Researcher: A site on enoyl-CoA hydratase mixes loops rich in proline and glycine with exposed charges, so a binder has to cover nonpolar surface without stranding polar groups. Ours is an 86-residue minibinder.

The target sequence: MSDSTTETVLLEKSVDGKVAYITLNRPAHFNAITSSLPRELRAAVRMANADGDIHCIVLKGAGPGFCGGYDLTLTAETAERGKTQGSQDVSKGYDPFQDYQMMKENTECFAELFHSHKPTVAQVHGAAVAGGSDIALSCDLVVMADDARIGYPPSRVWGCPTTAMWAYRVGVEKAKRILFTGDLISGKEAEAMGLILQSVPHAQLEQTVKLLTDRISSVPINQLWMQKQVINSTIEGGVAASQRLAVVFDGLTRNSPEGIAFQQMAAKQGFKAAIKARDSPGKSEEYRRRWKSSL

The starting binder: SKKEKKRDKVLVKIYKELYKTDGKNINLESFRKIVKKVKKEFGITNEEMQEVLIIMYDYLANTGFDDDEEDEEFLEEIDAVAEELS

Co-folded model of the target and the binder:
Amino acid sequence: MSDSTTETVLLEKSVDGKVAYITLNRPAHFNAITSSLPRELRAAVRMANADGDIHCIVLKGAGPGFCGGYDLTLTAETAERGKTQGSQDVSKGYDPFQDYQMMKENTECFAELFHSHKPTVAQVHGAAVAGGSDIALSCDLVVMADDARIGYPPSRVWGCPTTAMWAYRVGVEKAKRILFTGDLISGKEAEAMGLILQSVPHAQLEQTVKLLTDRISSVPINQLWMQKQVINSTIEGGVAASQRLAVVFDGLTRNSPEGIAFQQMAAKQGFKAAIKARDSPGKSEEYRRRWKSSL
Amino acid sequence: SKKEKKRDKVLVKIYKELYKTDGKNINLESFRKIVKKVKKEFGITNEEMQEVLIIMYDYLANTGFDDDEEDEEFLEEIDAVAEELS
């Protein structure tokens, strides 16, 4: 394993060389997805797959949390405030082919975690939201801190998850309940509904993942990837079909009246104000609290 | 930039210290001690630490639950320590 470190994605090996640690490393920007992050993540995964000693991969975020989704704030080099959406510079007008190509490429990059010949484990603290939830749920196993949050709030205005894993993990009805309202759920709630493998108190998260990956790493690399391929074969047709549809609809809804209004608000009042308006019906609600208590 | 890299390292270190505690039980005194320790470790100014605290505040404000009293308490603690540095 070489030191293929970038400013955005770090790749390190465990002391015994059996575990690759991939760290999303834009902590001051909530580890948001830039134009280069998906390809850097794919490259890190491919490097770990090519290393004969690596048995499994841990994906985590530096600083406050896992990943806040696509970077909706502008880069200073390419556009005025509010003129960037995902990786696309929209100062010259929205191009649906460019959006489709960008979303397809990003989704394929994240899917390297699903298709990796080696098991992938998301270690989630803080928030894994929007595109960040796509990344986390592309991993085979997810371990969350009890107070961590996962969900897809943009669905209140536009977009949809490109991962497909919501329905496969929690069933169609619960996936619809969460995604219709874009509600965030805690690590405890995610475990209770079957979205993730395990939730633990924050202080135990790193050690829990270490114990899990130590156990996985005691198994021959060949067995790990053959088992993963066999299991994935039961769903990968549906995963691919869902991803193709989601990539197209994600772009289409940015051009909806509501998507355009959100972008205009972000341009005039800033991204922070636009997010508050999107989420002002509540990130939590009385129904969600009652539903959570019945889990 | 070199300033941004240092800011990021400070931010990472603060959260690493917070990981050592149950986040639900952090209090103002404990948080103040972490901030002082990290500020001293990196040799940064009050203004540089305030930038980090603003980032922490913004993160929780955007990702917290509306009805979570512990989230609201931590926001207040971040504000309090930031004011102490001004």

Modeller: Every structure and outcome here comes from prediction, with nothing measured in an assay. Each round edits the incumbent, the best design so far.

Researcher: How does I55→N + D67→Q bind compared with the start?

Modeller: More weakly, by prediction, and the pose shifts. In binder helix 3, I55 rests on target A28, whereas asparagine only grazes target F30. In the following loop, D67's salt bridge to target R289 gives way to hydrogen bonds with target L184 and R288. Either loss could be responsible.

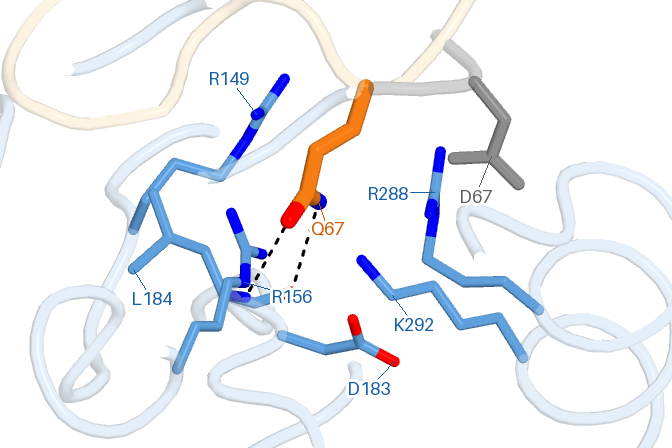
Binder D67→Q near target R156, L184 and R288, with the old binder overlaid on the new pose: old side chain gray, new orange, target blue. Each close-up shows one of several predicted models, with close polar atoms joined by dashes; a bond that most other predictions lack is treated as absent in the text.

Researcher: Can L11→N + L60→H be regarded as beneficial?

Modeller: No, it is predicted to be detrimental. In binder helix 1, L11 covers target P27, A28 and P64. Asparagine keeps only A28 as the pose moves, suggesting that this patch prefers hydrocarbon. Binder position 60 has little contact either way.

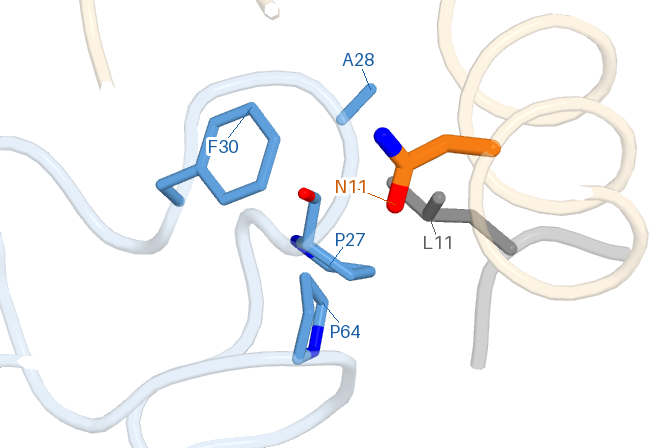
Binder L11→N with target P27, A28, F30 and P64.

Researcher: How does R7→L + Y15→E stack up against the incumbent?

Modeller: Far behind in predicted binding, with no reliable pose to inspect. Binder R7 is marginal to the interface, but Y15 lies against target G63 and P64. Replacing that ring with a carboxylate is the likelier cause.

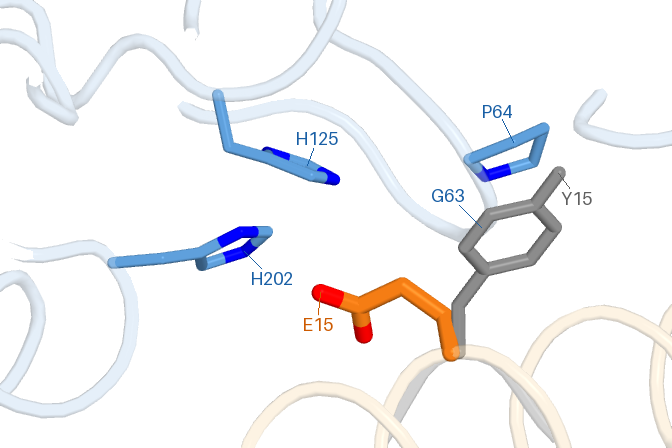
Binder Y15→E with target G63, P64, H125 and H202.

Researcher: Would K24→E + D67→E disrupt binding?

Modeller: Yes, modelled binding suffers. Binder position 24 has no lasting contact before or after. The longer acid at 67 pairs with target R156 instead of R289, but also approaches target D279, where repulsion may count against it.

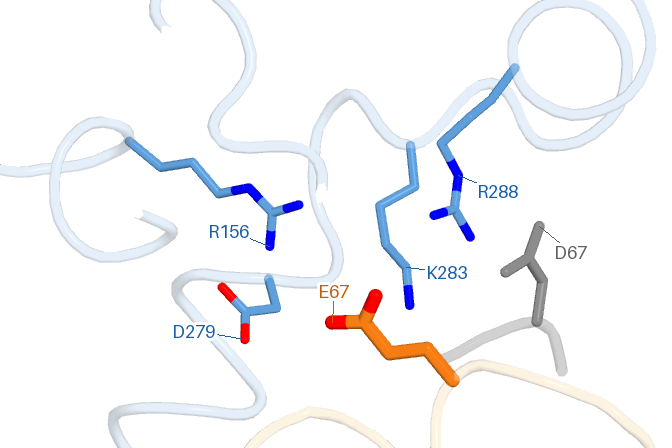
Binder D67→E near target R156, D279 and R288, with the old binder overlaid on the new pose.

Researcher: Weaker or stronger: L11→M + Y15→H + Y19→R + T63→S?

Modeller: Stronger in the prediction, so this becomes the incumbent, in a shifted pose. Binder M11 adds target F30 to leucine's contacts, while H15 retains target P64. R19 trades tyrosine's hydrogen bonds with target G63 and H125 for a salt bridge to target D147. S63 sits on target V129 instead of A127. The new ion pair and wider nonpolar coverage may help, but no edit is isolated.

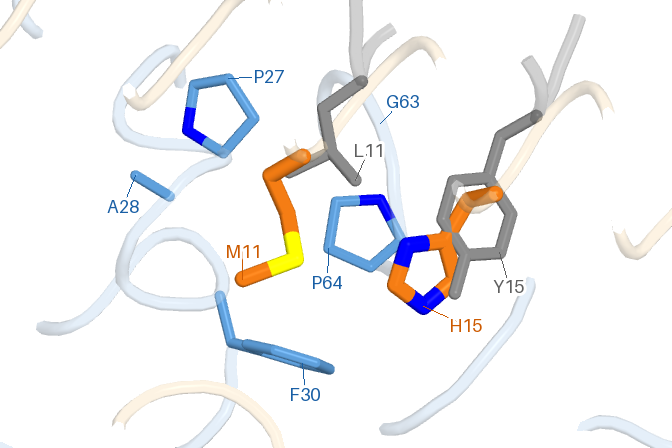
Binder L11→M + Y15→H with target P27, A28, F30, G63 and P64.

Researcher: Does R7→A + D58→M weaken or strengthen binding?

Modeller: It strengthens predicted binding, and both edits carry forward. Binder position 7 stays peripheral. In helix 3, D58 lies against target F271, and methionine reaches target L72 as well. A flexible nonpolar chain plausibly suits those neighbours better than an acid.

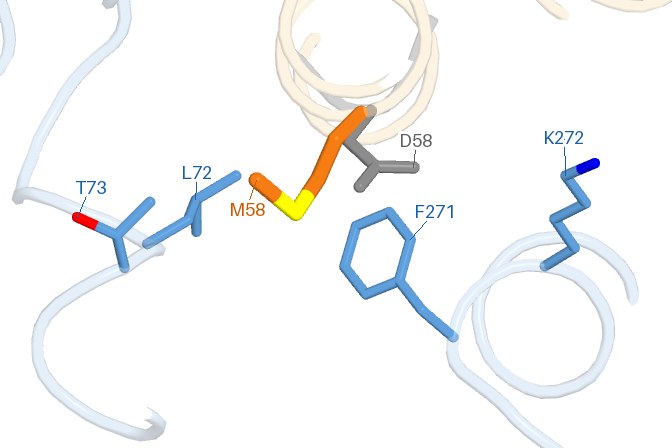
Binder D58→M with target L72, F271 and K272.

Researcher: How does D67→Q + L75→F compare with this incumbent?

Modeller: It is expected to bind far more weakly. Binder D67 now bridges target R156 and R288, and neutral glutamine hardly reaches either. Neighbouring binder contacts with target L184, R278 and D279 also go. Position 75, in binder helix 4, stays off the target, so lost charge pairing is the likelier explanation.

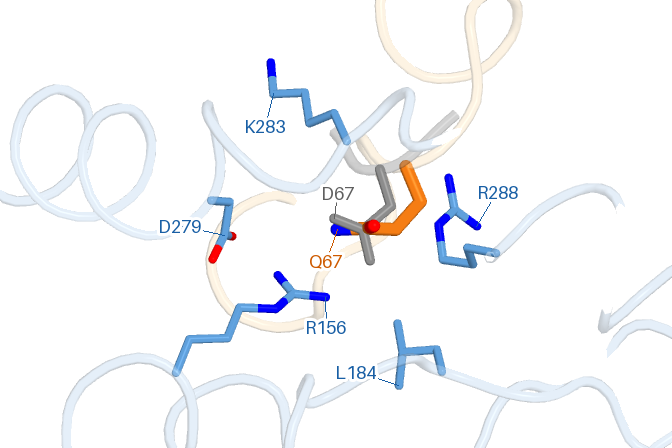
Binder D67→Q with target R156, D279 and R288.

Researcher: Is I54→E + I55→N beneficial?

Modeller: No, the prediction is unfavorable. Binder position 54, previously without a partner, gains a salt bridge to target K272. N55 swaps packing on target H29 for a hydrogen bond to target A28's backbone. Binder Y59 also leaves target H29 and A32, so the polar gains may come at the expense of useful packing.

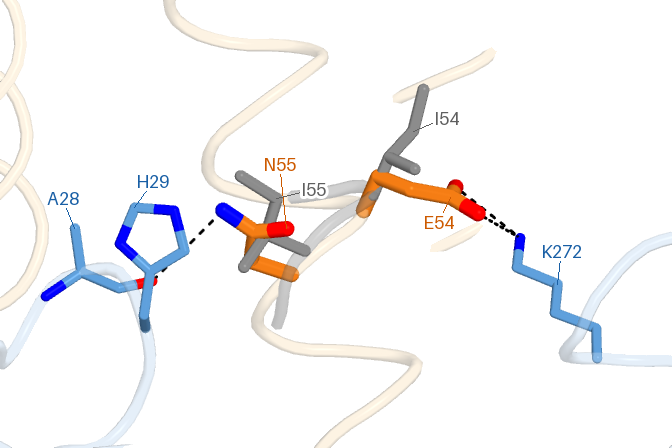
Binder I54→E + I55→N with target A28, H29 and K272.

Researcher: Where does D8→P + R19→Q stand against the incumbent?

Modeller: Far behind, as computed. Binder P8 touches target P27 and A28 but lacks aspartate's hydrogen bond to the A28 backbone, and proline may strain helix 1. Q19 stays on target H202 but loses the salt bridge to target D147. Both changes could hurt.

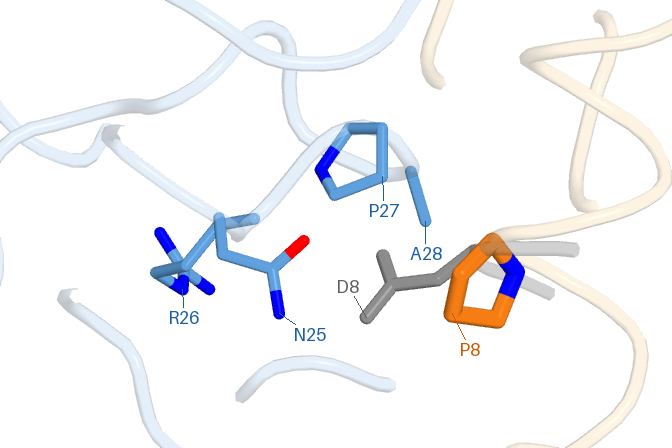
Binder D8→P with target R26, P27 and A28.

Researcher: Would V12→G + R19→Y + M58→I + Y59→I disrupt binding?

Modeller: Yes, severely in the prediction, and the pose shifts. Binder G12 loses valine's contact with target P27, Y19 turns from target D147 to G63 and P64, and I58 loses target L72. I59 keeps target H29 and F30, but gives up A32 and tyrosine's hydrogen bonds to target D71 and L72. The blame cannot be apportioned.

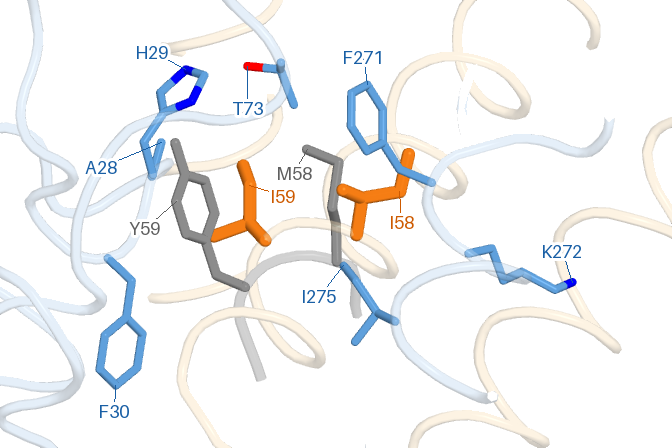
Binder M58→I + Y59→I with target H29, F30 and F271.

Researcher: Is the binder weaker or stronger with E4→D + I55→P + Y57→A + E72→R?

Modeller: Weaker, the model predicts. Shortening binder E4 loses its salt bridge to target R26, and reversing binder E72's charge loses another to target K283. P55 leaves target H29 and may distort helix 3, while A57 scarcely reaches target K272, where tyrosine packs. Any of these could contribute.

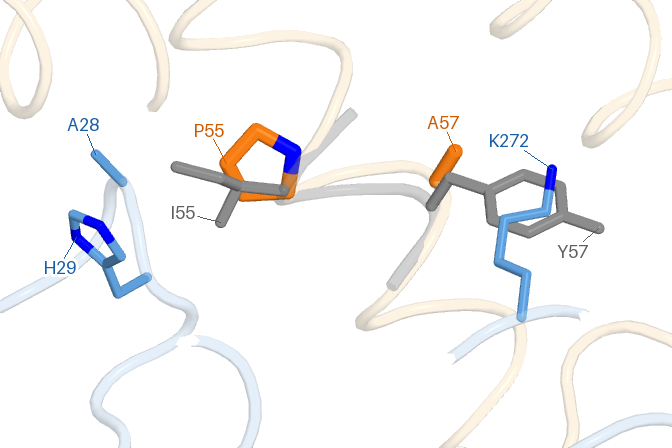
Binder I55→P + Y57→A with target A28, H29 and K272.

Researcher: Does K5→H + G64→F + F65→W + D71→E weaken or strengthen binding?

Modeller: It weakens modelled binding. Binder H5 loses lysine's salt bridge to target E7, while binder E71 preserves the one to target R149. F64, like glycine, only skims the target, and W65 adds target I185 and S186 to phenylalanine's contacts. Backbone hydrogen bonds from binder A61 and N62 to target R278 vanish, perhaps because the bulkier loop sits differently.

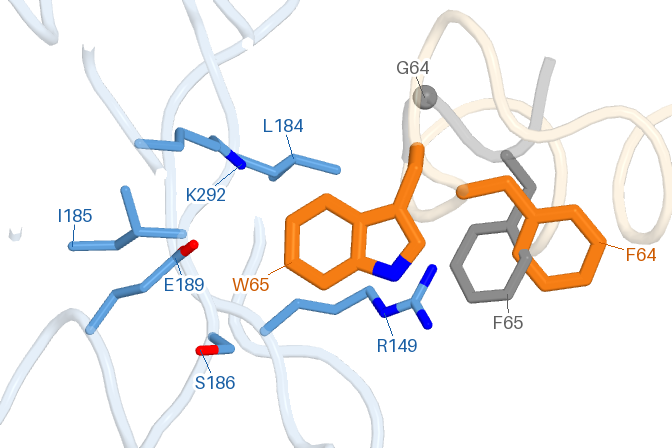
Binder G64→F + F65→W near target R149, L184, I185 and S186, with the old binder overlaid on the new pose.

Researcher: How does M11→V + V12→T bind relative to the incumbent?

Modeller: About equally well by prediction, so the incumbent stays. Binder V11 gives up target F30 but still covers P27, A28 and P64, while position 12 moves from target P27 to G63. This suggests that a smaller nonpolar residue can serve at 11.

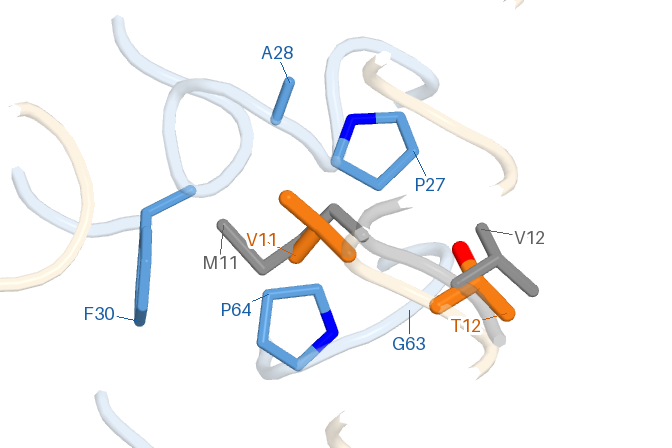
Binder M11→V + V12→T with target P27, A28, F30, G63 and P64.

Researcher: Can H15→Y + S63→M be considered beneficial?

Modeller: Yes, it is predicted to help, and it becomes the incumbent. Binder Y15 lacks histidine's hydrogen bond to target G63, but packs on G63, P64 and now H125. At the end of helix 3, S63 touches only target V129, whereas methionine also reaches F30, G68 and A127. Broader packing probably explains the gain, though the edits share the credit.

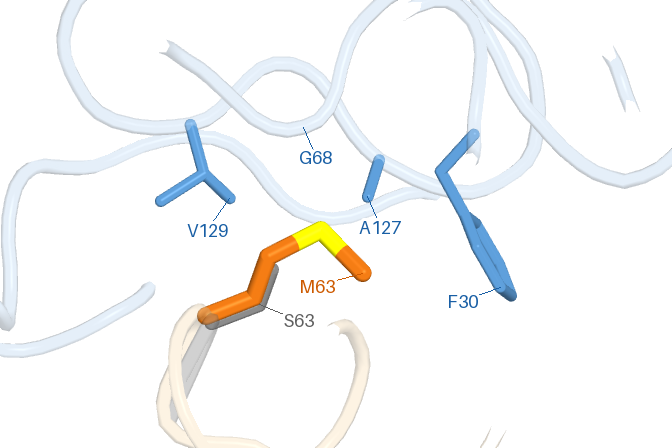
Binder S63→M with target F30, G68, A127 and V129.

Researcher: How does D8→Q + F65→L stack up?

Modeller: Behind the incumbent in predicted binding. Binder Q8 moves from target R26 and P27 to A28 and H29, losing the backbone hydrogen bond. L65 keeps target R149 and L184 but drops A127. Binder E4 and M11 lose contacts too, hinting that helix 1 sits less well.

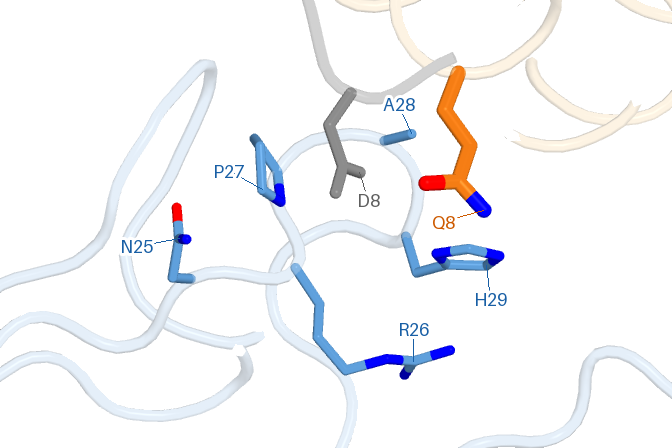
Binder D8→Q with target R26, P27, A28 and H29.

Researcher: Which design is best overall?

Modeller: The incumbent formed by H15→Y + S63→M. It has a confident interface and is predicted to bind far better than the start, from which it differs by R7→A + L11→M + Y19→R + D58→M + T63→M.

Its sequence: SKKEKKADKVMVKIYKELRKTDGKNINLESFRKIVKKVKKEFGITNEEMQEVLIIMYMYLANMGFDDDEEDEEFLEEIDAVAEELS

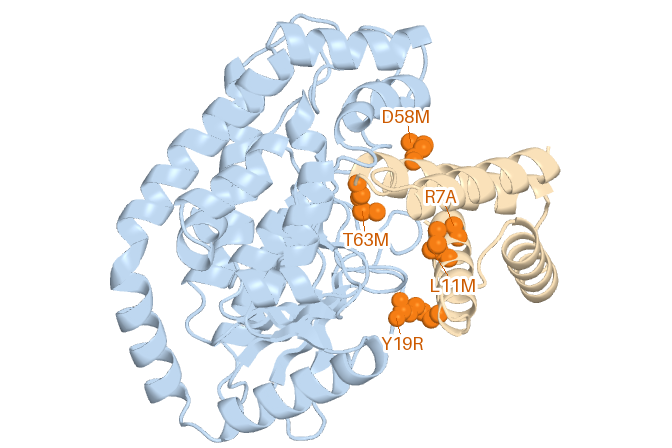
The final complex, with the target pale blue, the binder pale orange and side chains that differ from the start as orange spheres.

Researcher: What does this target want from a binder?

Modeller: The predictions favor nonpolar packing flanked by matched charges, although paired and grouped edits leave each position's share uncertain. In binder helix 1, they favor a nonpolar residue at 11 and a ring at 15 over the patch around target P27 and P64. Aspartate at 8 hydrogen-bonds to target A28, and arginine at 19 pairs with target D147.

In helix 3, they favor isoleucine at 55, methionine at 58 and 63, and tyrosine at 59, together covering target H29, F30, L72, V129 and F271. The binder loop does best with phenylalanine at 65 on target R149 and L184, and aspartate at 67 between target R156 and R288.

Predicted binding falls in designs with helix prolines, a bulkier loop, asparagine at binder 11 or 55, glutamate at 15, or replacements for R19 or D67. A new salt bridge offers no assurance when existing packing is lost.